Mutating a minibinder against a Bacteroidota cupin

The target was a cupin domain-containing protein from Bacteroidota.

Target sequence: MNSPIYRFFGSMQRILMSEKETASQYDLIEGTFPPGAQSPLHVHANYSETIIVLEGQVTIYMPGQQHSLKAGESHFITRDVVHCVVNQSETSPFKAIVVASPSGFARLIRSVGICENGTNEPQQSFDMQLAAQVMAEIGDTILGPPGARPE

Starting binder sequence: MPKLSKKEKREETKEIAKEIAKLAKEFASGKISQDFAEFHLLRYYQRVNKNKLGGWEEVLELAVKLLDAKSEKEKEKIAKELEKAIEKVKQ

Here is the predicted structure of the unmutated complex.
Amino acid sequence: MNSPIYRFFGSMQRILMSEKETASQYDLIEGTFPPGAQSPLHVHANYSETIIVLEGQVTIYMPGQQHSLKAGESHFITRDVVHCVVNQSETSPFKAIVVASPSGFARLIRSVGICENGTNEPQQSFDMQLAAQVMAEIGDTILGPPGARPE
Amino acid sequence: MPKLSKKEKREETKEIAKEIAKLAKEFASGKISQDFAEFHLLRYYQRVNKNKLGGWEEVLELAVKLLDAKSEKEKEKIAKELEKAIEKVKQ
């Protein structure tokens, strides 16, 4: 597996398949969240998300609900549902496959993520103007920082 | 989405300018993390783009430079330049 790894909002993301490979039908993404990591509170207006847990555990918060998943379990997040993803473990990483359908999320990761390339270059910020443009195009909205919960 | 009036754009500009000035100060003093600052800066880009606010390029570029600064001396220099740029968009 020679796919680049992106640092993306405190997680590491590897794009396995996206627009070109799937004719834009879905993105297949491998994500790793270190202990205690939390996504921002956010919503995807134009695509759904399936989270399939490979290692560790995760809690998905949605309005009026929470779902704790462990390895081998999965959960479907319908588009336009506000949510966040939390690794509650203080000691163990969480690893999952994310299927985002239709394609869009991979574009955001490439726009926001910092590609790890093995150089000793100083850390740099992502292209925030491009990220904001891509988020508008794919229907993504960030509603709150890591730690925020739905409603 | 309805377009903002000239008066509404001015109010949004003042609100964002106030928030960025606070963010820059807190980041330069070490009170907030890089990730927290990047999250909020992305939201400011979203608000500027959504509302088609003009003249924000210098402010947003300086804010990014502030986040990438490696020394306290460099942070102080960029923060002063950023303050000046913020005053310009408020006019």

All structures and binding outcomes here are computer predictions, not measurements.

The first trial, Q46E in the binder, gave what was likely a poorer binder than the starting design. Gln46, on the binder's second helix, had lain just within reach of the target's Ala132, Met135, Asp140 and Ile142. With glutamate, the model could not place the binder reliably. A negative charge beside Asp140 and these nonpolar side chains was probably unwelcome.

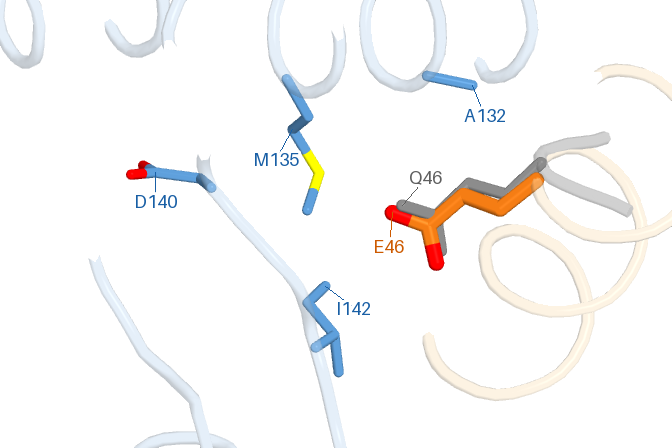
Q46E beside target Ala132, Met135, Asp140 and Ile142, with the old side chain gray, the new one orange and the target's residues blue. Throughout, dashed lines are the polar contacts of just the one model drawn; the text follows the consensus of the predictions, so the two can differ.

With D68F, predicted affinity fell. Asp68, on the binder's third helix, had hydrogen-bonded to both the side chain and backbone of Ser125 in a target loop. Phenylalanine could only rest against that serine, and the binder's Leu42 also lost contact with target Phe126. The ring presumably could not make up for the polar bonds.

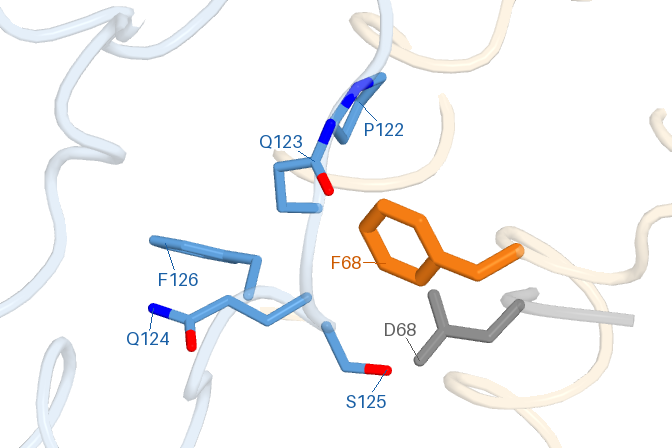
D68F with the target stretch from Pro122 to Phe126.

Carrying L41F and L42N together, the binder was predicted to underperform the starting design by a wide margin. On its second helix, Leu41 had leaned on target Met128, while Leu42 had sat among Phe126, Ala131, Ala132, Met135 and Ile142. No dependable complex emerged. A polar asparagine in that greasy pocket was a plausible cause, but its effect could not be separated from the added bulk at 41.

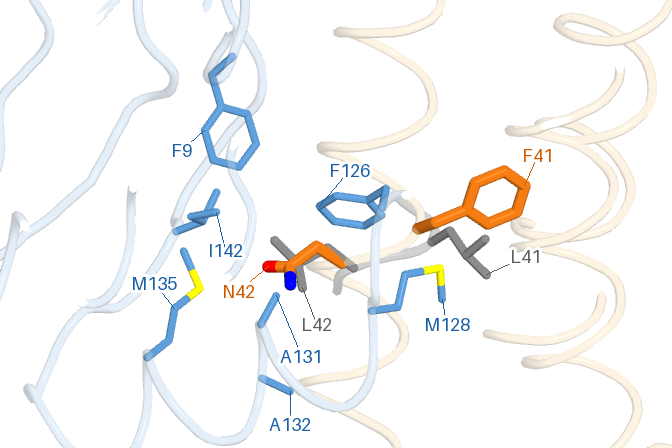
L41F and L42N near target Phe126, Met128, Met135 and Ile142.

F39S likely made a better binder than the starting design. Phe39, on the second helix, had lain across the target's Ile142, Gly144 and Pro145. Serine kept Pro145 and reached target Pro40, while the binder's Arg43 gained Leu143 and Gly144 and its Val64 gained Met128. Removing the ring may have let the surfaces settle closer. This became the best design so far.

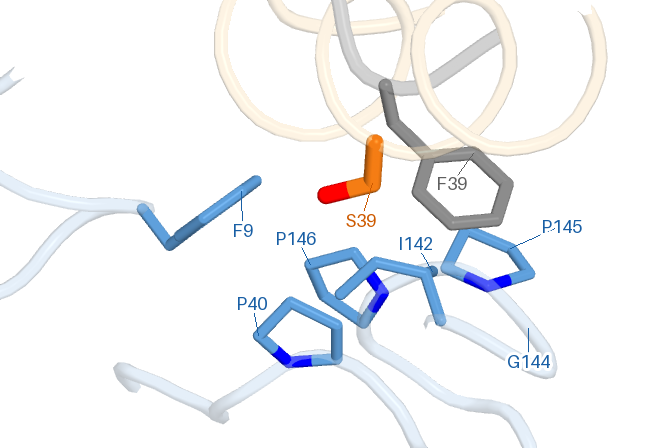
F39S with target Pro40, Ile142, Gly144 and Pro145.

As a result of Y45H, predicted affinity dropped below that of the best design so far. Tyr45, further along the same binder helix, had rested on Met128 and Gln129 of a target helix. Histidine kept both and added Ala132, though the binder's Arg43 lost Gly144. Those small shifts did not clearly explain the decline, and tyrosine stayed.

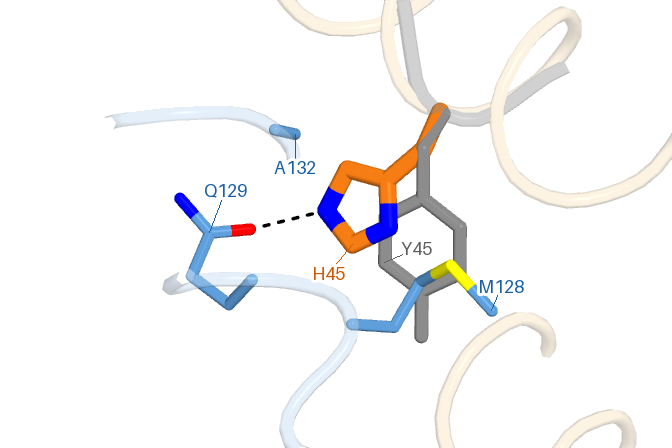
Y45H beside target Met128, Gln129 and Ala132.

The Q46L variant was predicted to do far worse than the best design so far. In that design, the binder's Gln46 touched target Met135 and hydrogen-bonded to the backbone of Asp140 and Ile142 in a strand. Leucine contacted Ala132 and Met135 but made no such bonds, and the binder's Ser39 lost target Pro40. Taken with the glutamate result, this suggested a need for a neutral amide, which can both donate and accept hydrogen bonds.

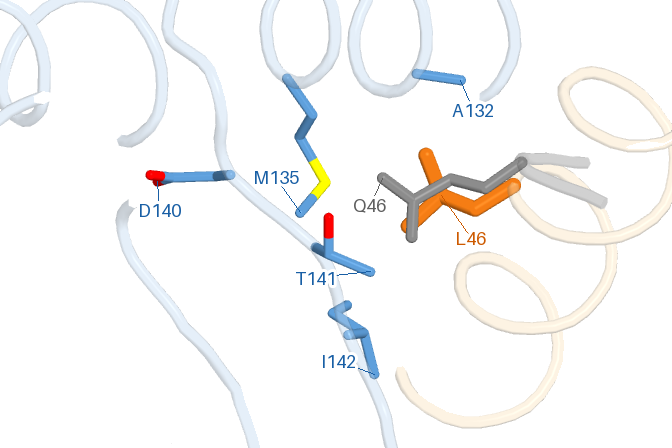
Q46L with target Ala132, Met135, Asp140 and Ile142.

L67K combined with D68V was likely a much poorer binder than the best design so far. On the third helix, Leu67 had only grazed the target's Ser125 and Met128, while Asp68 had hydrogen-bonded to Ser125. The model found no trustworthy binding mode for the variant. Valine, like phenylalanine earlier, could not supply those bonds, though the new lysine may also have contributed.

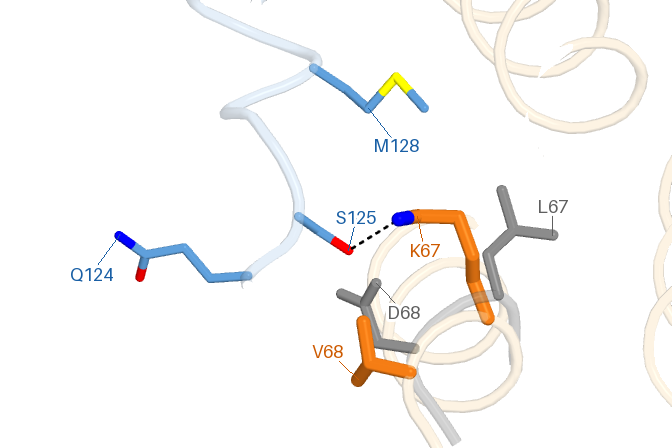
L67K and D68V near target Gln124, Ser125 and Met128.

With L42G, a great deal of predicted affinity was lost. The binder's Leu42 had been surrounded by the target's Phe9, Phe126, Met128, Ala131, Ala132, Met135 and Ile142, and with glycine the docking became uncertain. Removing the side chain would leave that hydrophobic pocket empty, and glycine also tends to weaken a helix.

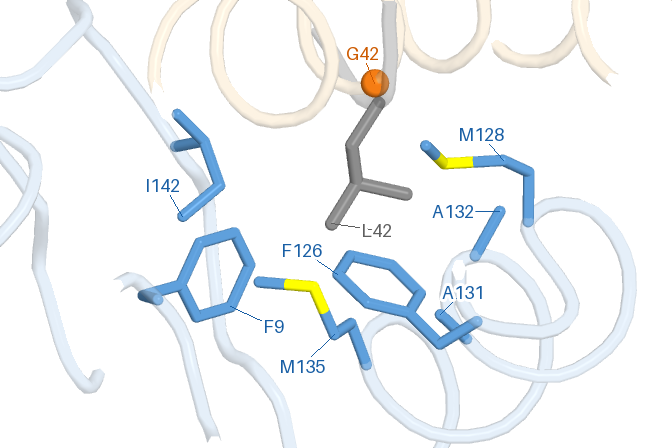
L42G, laid onto the earlier design's pose, with target Phe9, Phe126, Met128, Met135 and Ile142.

Given Q34E and E38Y, both on its second helix, the binder fell far short of the best design so far in the predictions. Gln34 had skimmed the target loop from Gln123 to Ser125, whereas Glu34 made no lasting contact. Tyr38 kept the old glutamate's contacts with target Phe126 and Met128 but not Ser125. Elsewhere, binder Tyr45 gained Ala132, but Leu42 lost Phe126 and Asp68 lost its bond to the Ser125 backbone. The pair seemed to disturb the fit against this loop, and neither mutation could be blamed alone.

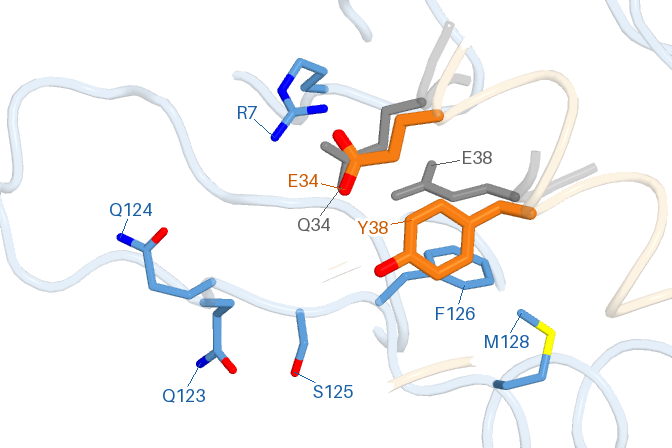
Q34E and E38Y beside target Gln123, Gln124, Ser125, Phe126 and Met128.

L42F likely made a far poorer binder than the best design so far. Phenylalanine preserved the hydrophobic character of the binder's Leu42, yet no reliable arrangement was found against the target pocket around Phe126, Met135 and Ile142. Shape evidently mattered too, with the larger, flat ring probably fitting badly where the branched leucine had sat.

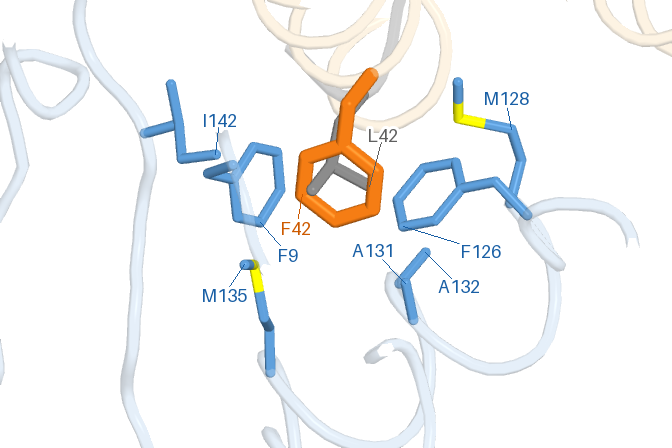
L42F among target Phe9, Phe126, Met128, Met135 and Ile142.

After E38D, predicted affinity was essentially unchanged. The binder's Glu38 had touched target Ser125, Phe126 and Met128, while the shorter aspartate, with the same charge, reached only Met128. The extra reach apparently counted for little. The mutation was not kept at this stage.

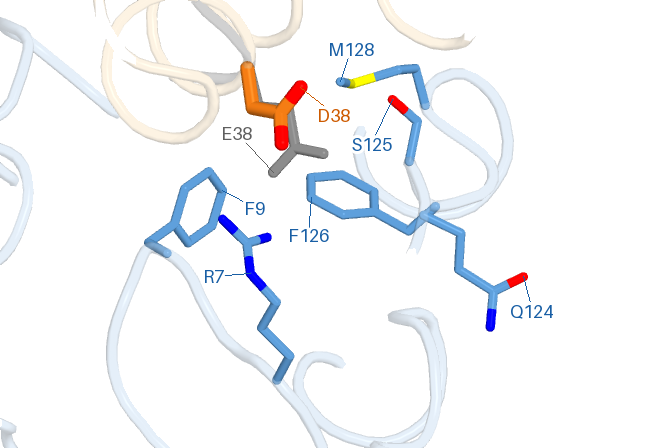
E38D near target Ser125, Phe126 and Met128.

The L42S binder was predicted to underperform the best design so far badly. A small, polar serine replaced the leucine enclosed by the target's Phe126, Met128, Met135 and their neighbors, and again the model could not settle on a complex. Together with the glycine and phenylalanine results, this pointed to a pocket selective for both size and hydrophobicity.

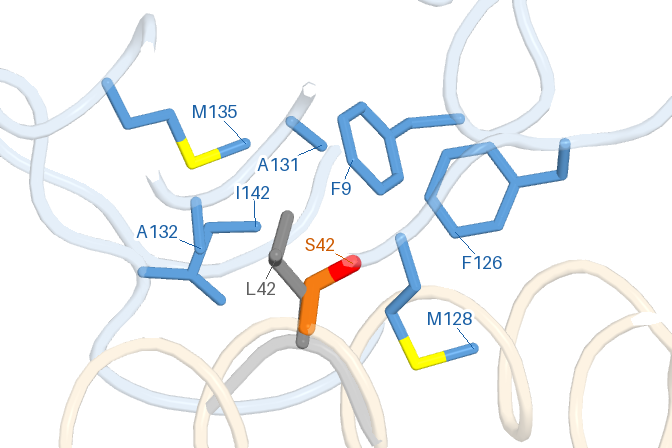
L42S among target Phe9, Phe126, Met128, Met135 and Ile142.

R43M likely gave a stronger binder than the best design so far. Arg43, on the binder's second helix, had lain along the target strand at Ile142, Leu143 and Gly144. Methionine retained Ile142 and Leu143 and let go of Gly144. A flexible, uncharged side chain probably suited these nonpolar neighbors better, even with less reach. Met43 was carried forward alongside Ser39.

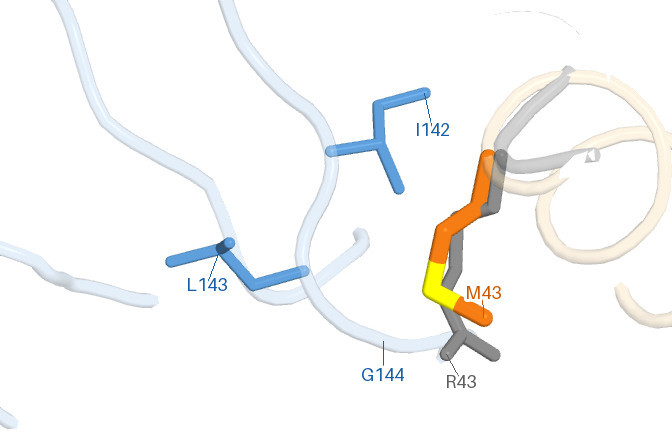
R43M against target Ile142, Leu143 and Gly144.

As a result of L67N, predicted affinity declined. The binder's Leu67 had been only marginally in contact with target Ser125 and Met128. Asparagine formed a hydrogen bond to Ser125, but the binder's Glu38 lost touch with that serine. An exposed hydrogen bond may gain little in competition with water, and the leucine may have helped support the binder's own helices. Leucine stayed.

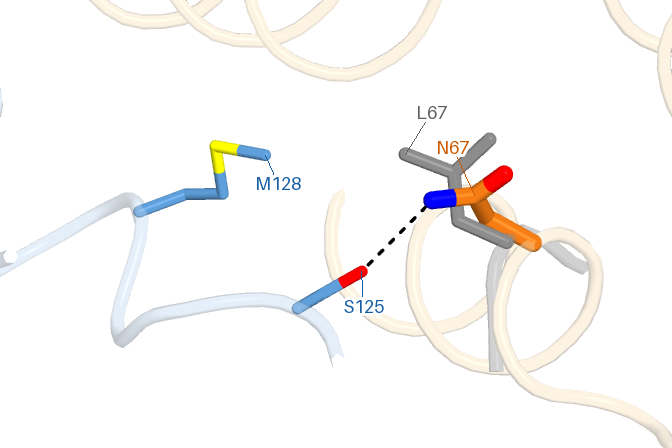
L67N beside target Ser125 and Met128.

With E38D and Y45V together, the binder was predicted to outperform the best design so far. Asp38 kept the target's Phe126 and Met128 but gave up Ser125. Val45 only brushed Met128, Gln129 and Ala132, where tyrosine had rested on the first two. The binder's Asn49 gained a hydrogen bond to target Gln129, while its Asp68 lost Gln124. The smaller valine may have made room for that bond, which the histidine ring had not. E38D alone had been neutral, hinting at a role for Y45V, but that was before R43M and valine was never tried alone. Both mutations were kept.

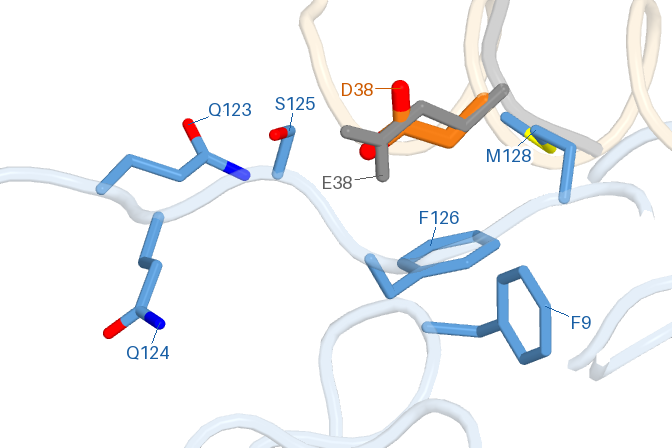
E38D with target Gln124, Ser125, Phe126 and Met128.

A28V with F36S was likely a poorer binder than the best design so far. Position 28, on the binder's first helix, made no persistent target contact as either residue. On the second helix, Phe36 had rested on target Pro145, whereas serine only grazed Pro145 and Pro146. Aromatic rings stack well on proline, so losing this one could explain the decline, although an effect of valine on the fold could not be excluded.

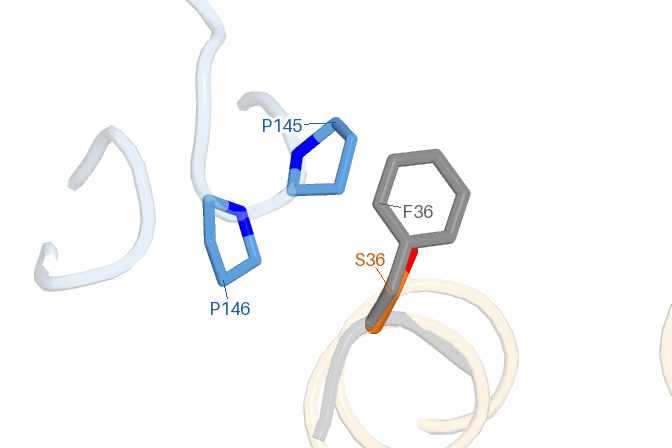
F36S near target Pro145 and Pro146.

With E87K, predicted affinity was neither gained nor lost. Position 87 lay on the binder's fourth helix, where neither glutamate nor lysine stayed in contact with the target, so the charge reversal was presumably too distant to matter. It was not carried forward.

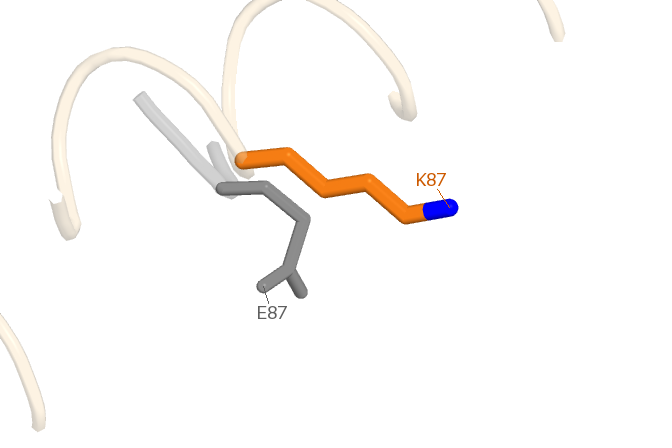
E87K on the binder, with no target residue close enough to be drawn.

The best design overall carried E38D, F39S, R43M and Y45V. It was predicted to bind far better than the starting design, and its interface was modelled with confidence.

Final binder sequence: MPKLSKKEKREETKEIAKEIAKLAKEFASGKISQDFADSHLLMYVQRVNKNKLGGWEEVLELAVKLLDAKSEKEKEKIAKELEKAIEKVKQ

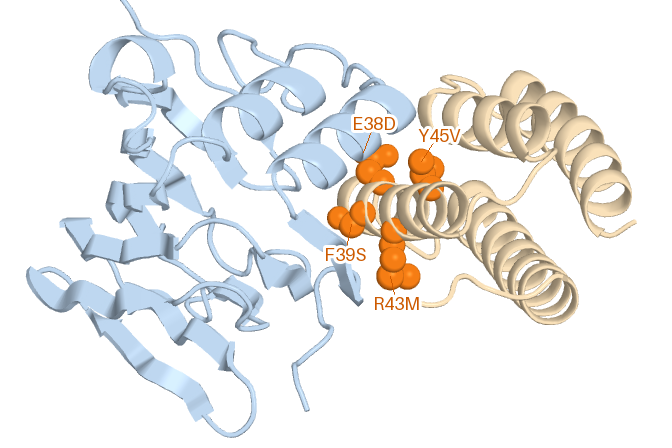
The whole final complex, with the target pale blue, the binder pale orange and the side chains that differ from the start as orange spheres.

For this target, the predictions favored a binder helix anchored by Leu42 in the hydrophobic pocket formed by the target's Phe9, Phe126, Met128, Ala131, Ala132, Met135 and Ile142, with no smaller, polar or aromatic replacement. They also favored Gln46, whose amide bonded to the target backbone at Asp140 and Ile142, over either an acid or a hydrocarbon. Beside these, the preference was for a small serine at binder position 39, near target Pro40, and for nonpolar methionine over arginine at 43, against Ile142 and Leu143.

Around that core, the predictions favored keeping Asp68 next to target Ser125 and Leu67 beside it, avoiding phenylalanine at 68 and asparagine at 67. Either acid served at binder position 38. Less certain, because they rested on paired mutations, were the preferences for an aromatic ring at 36 against target Pro145 and for valine at 45, with binder Asn49 bonded to target Gln129. The binder's Leu41 and Val64 both met target Met128, though neither was tested alone. Overall, the predictions favored a close fit with matching chemistry, and an added contact or hydrogen bond did not by itself make a design better.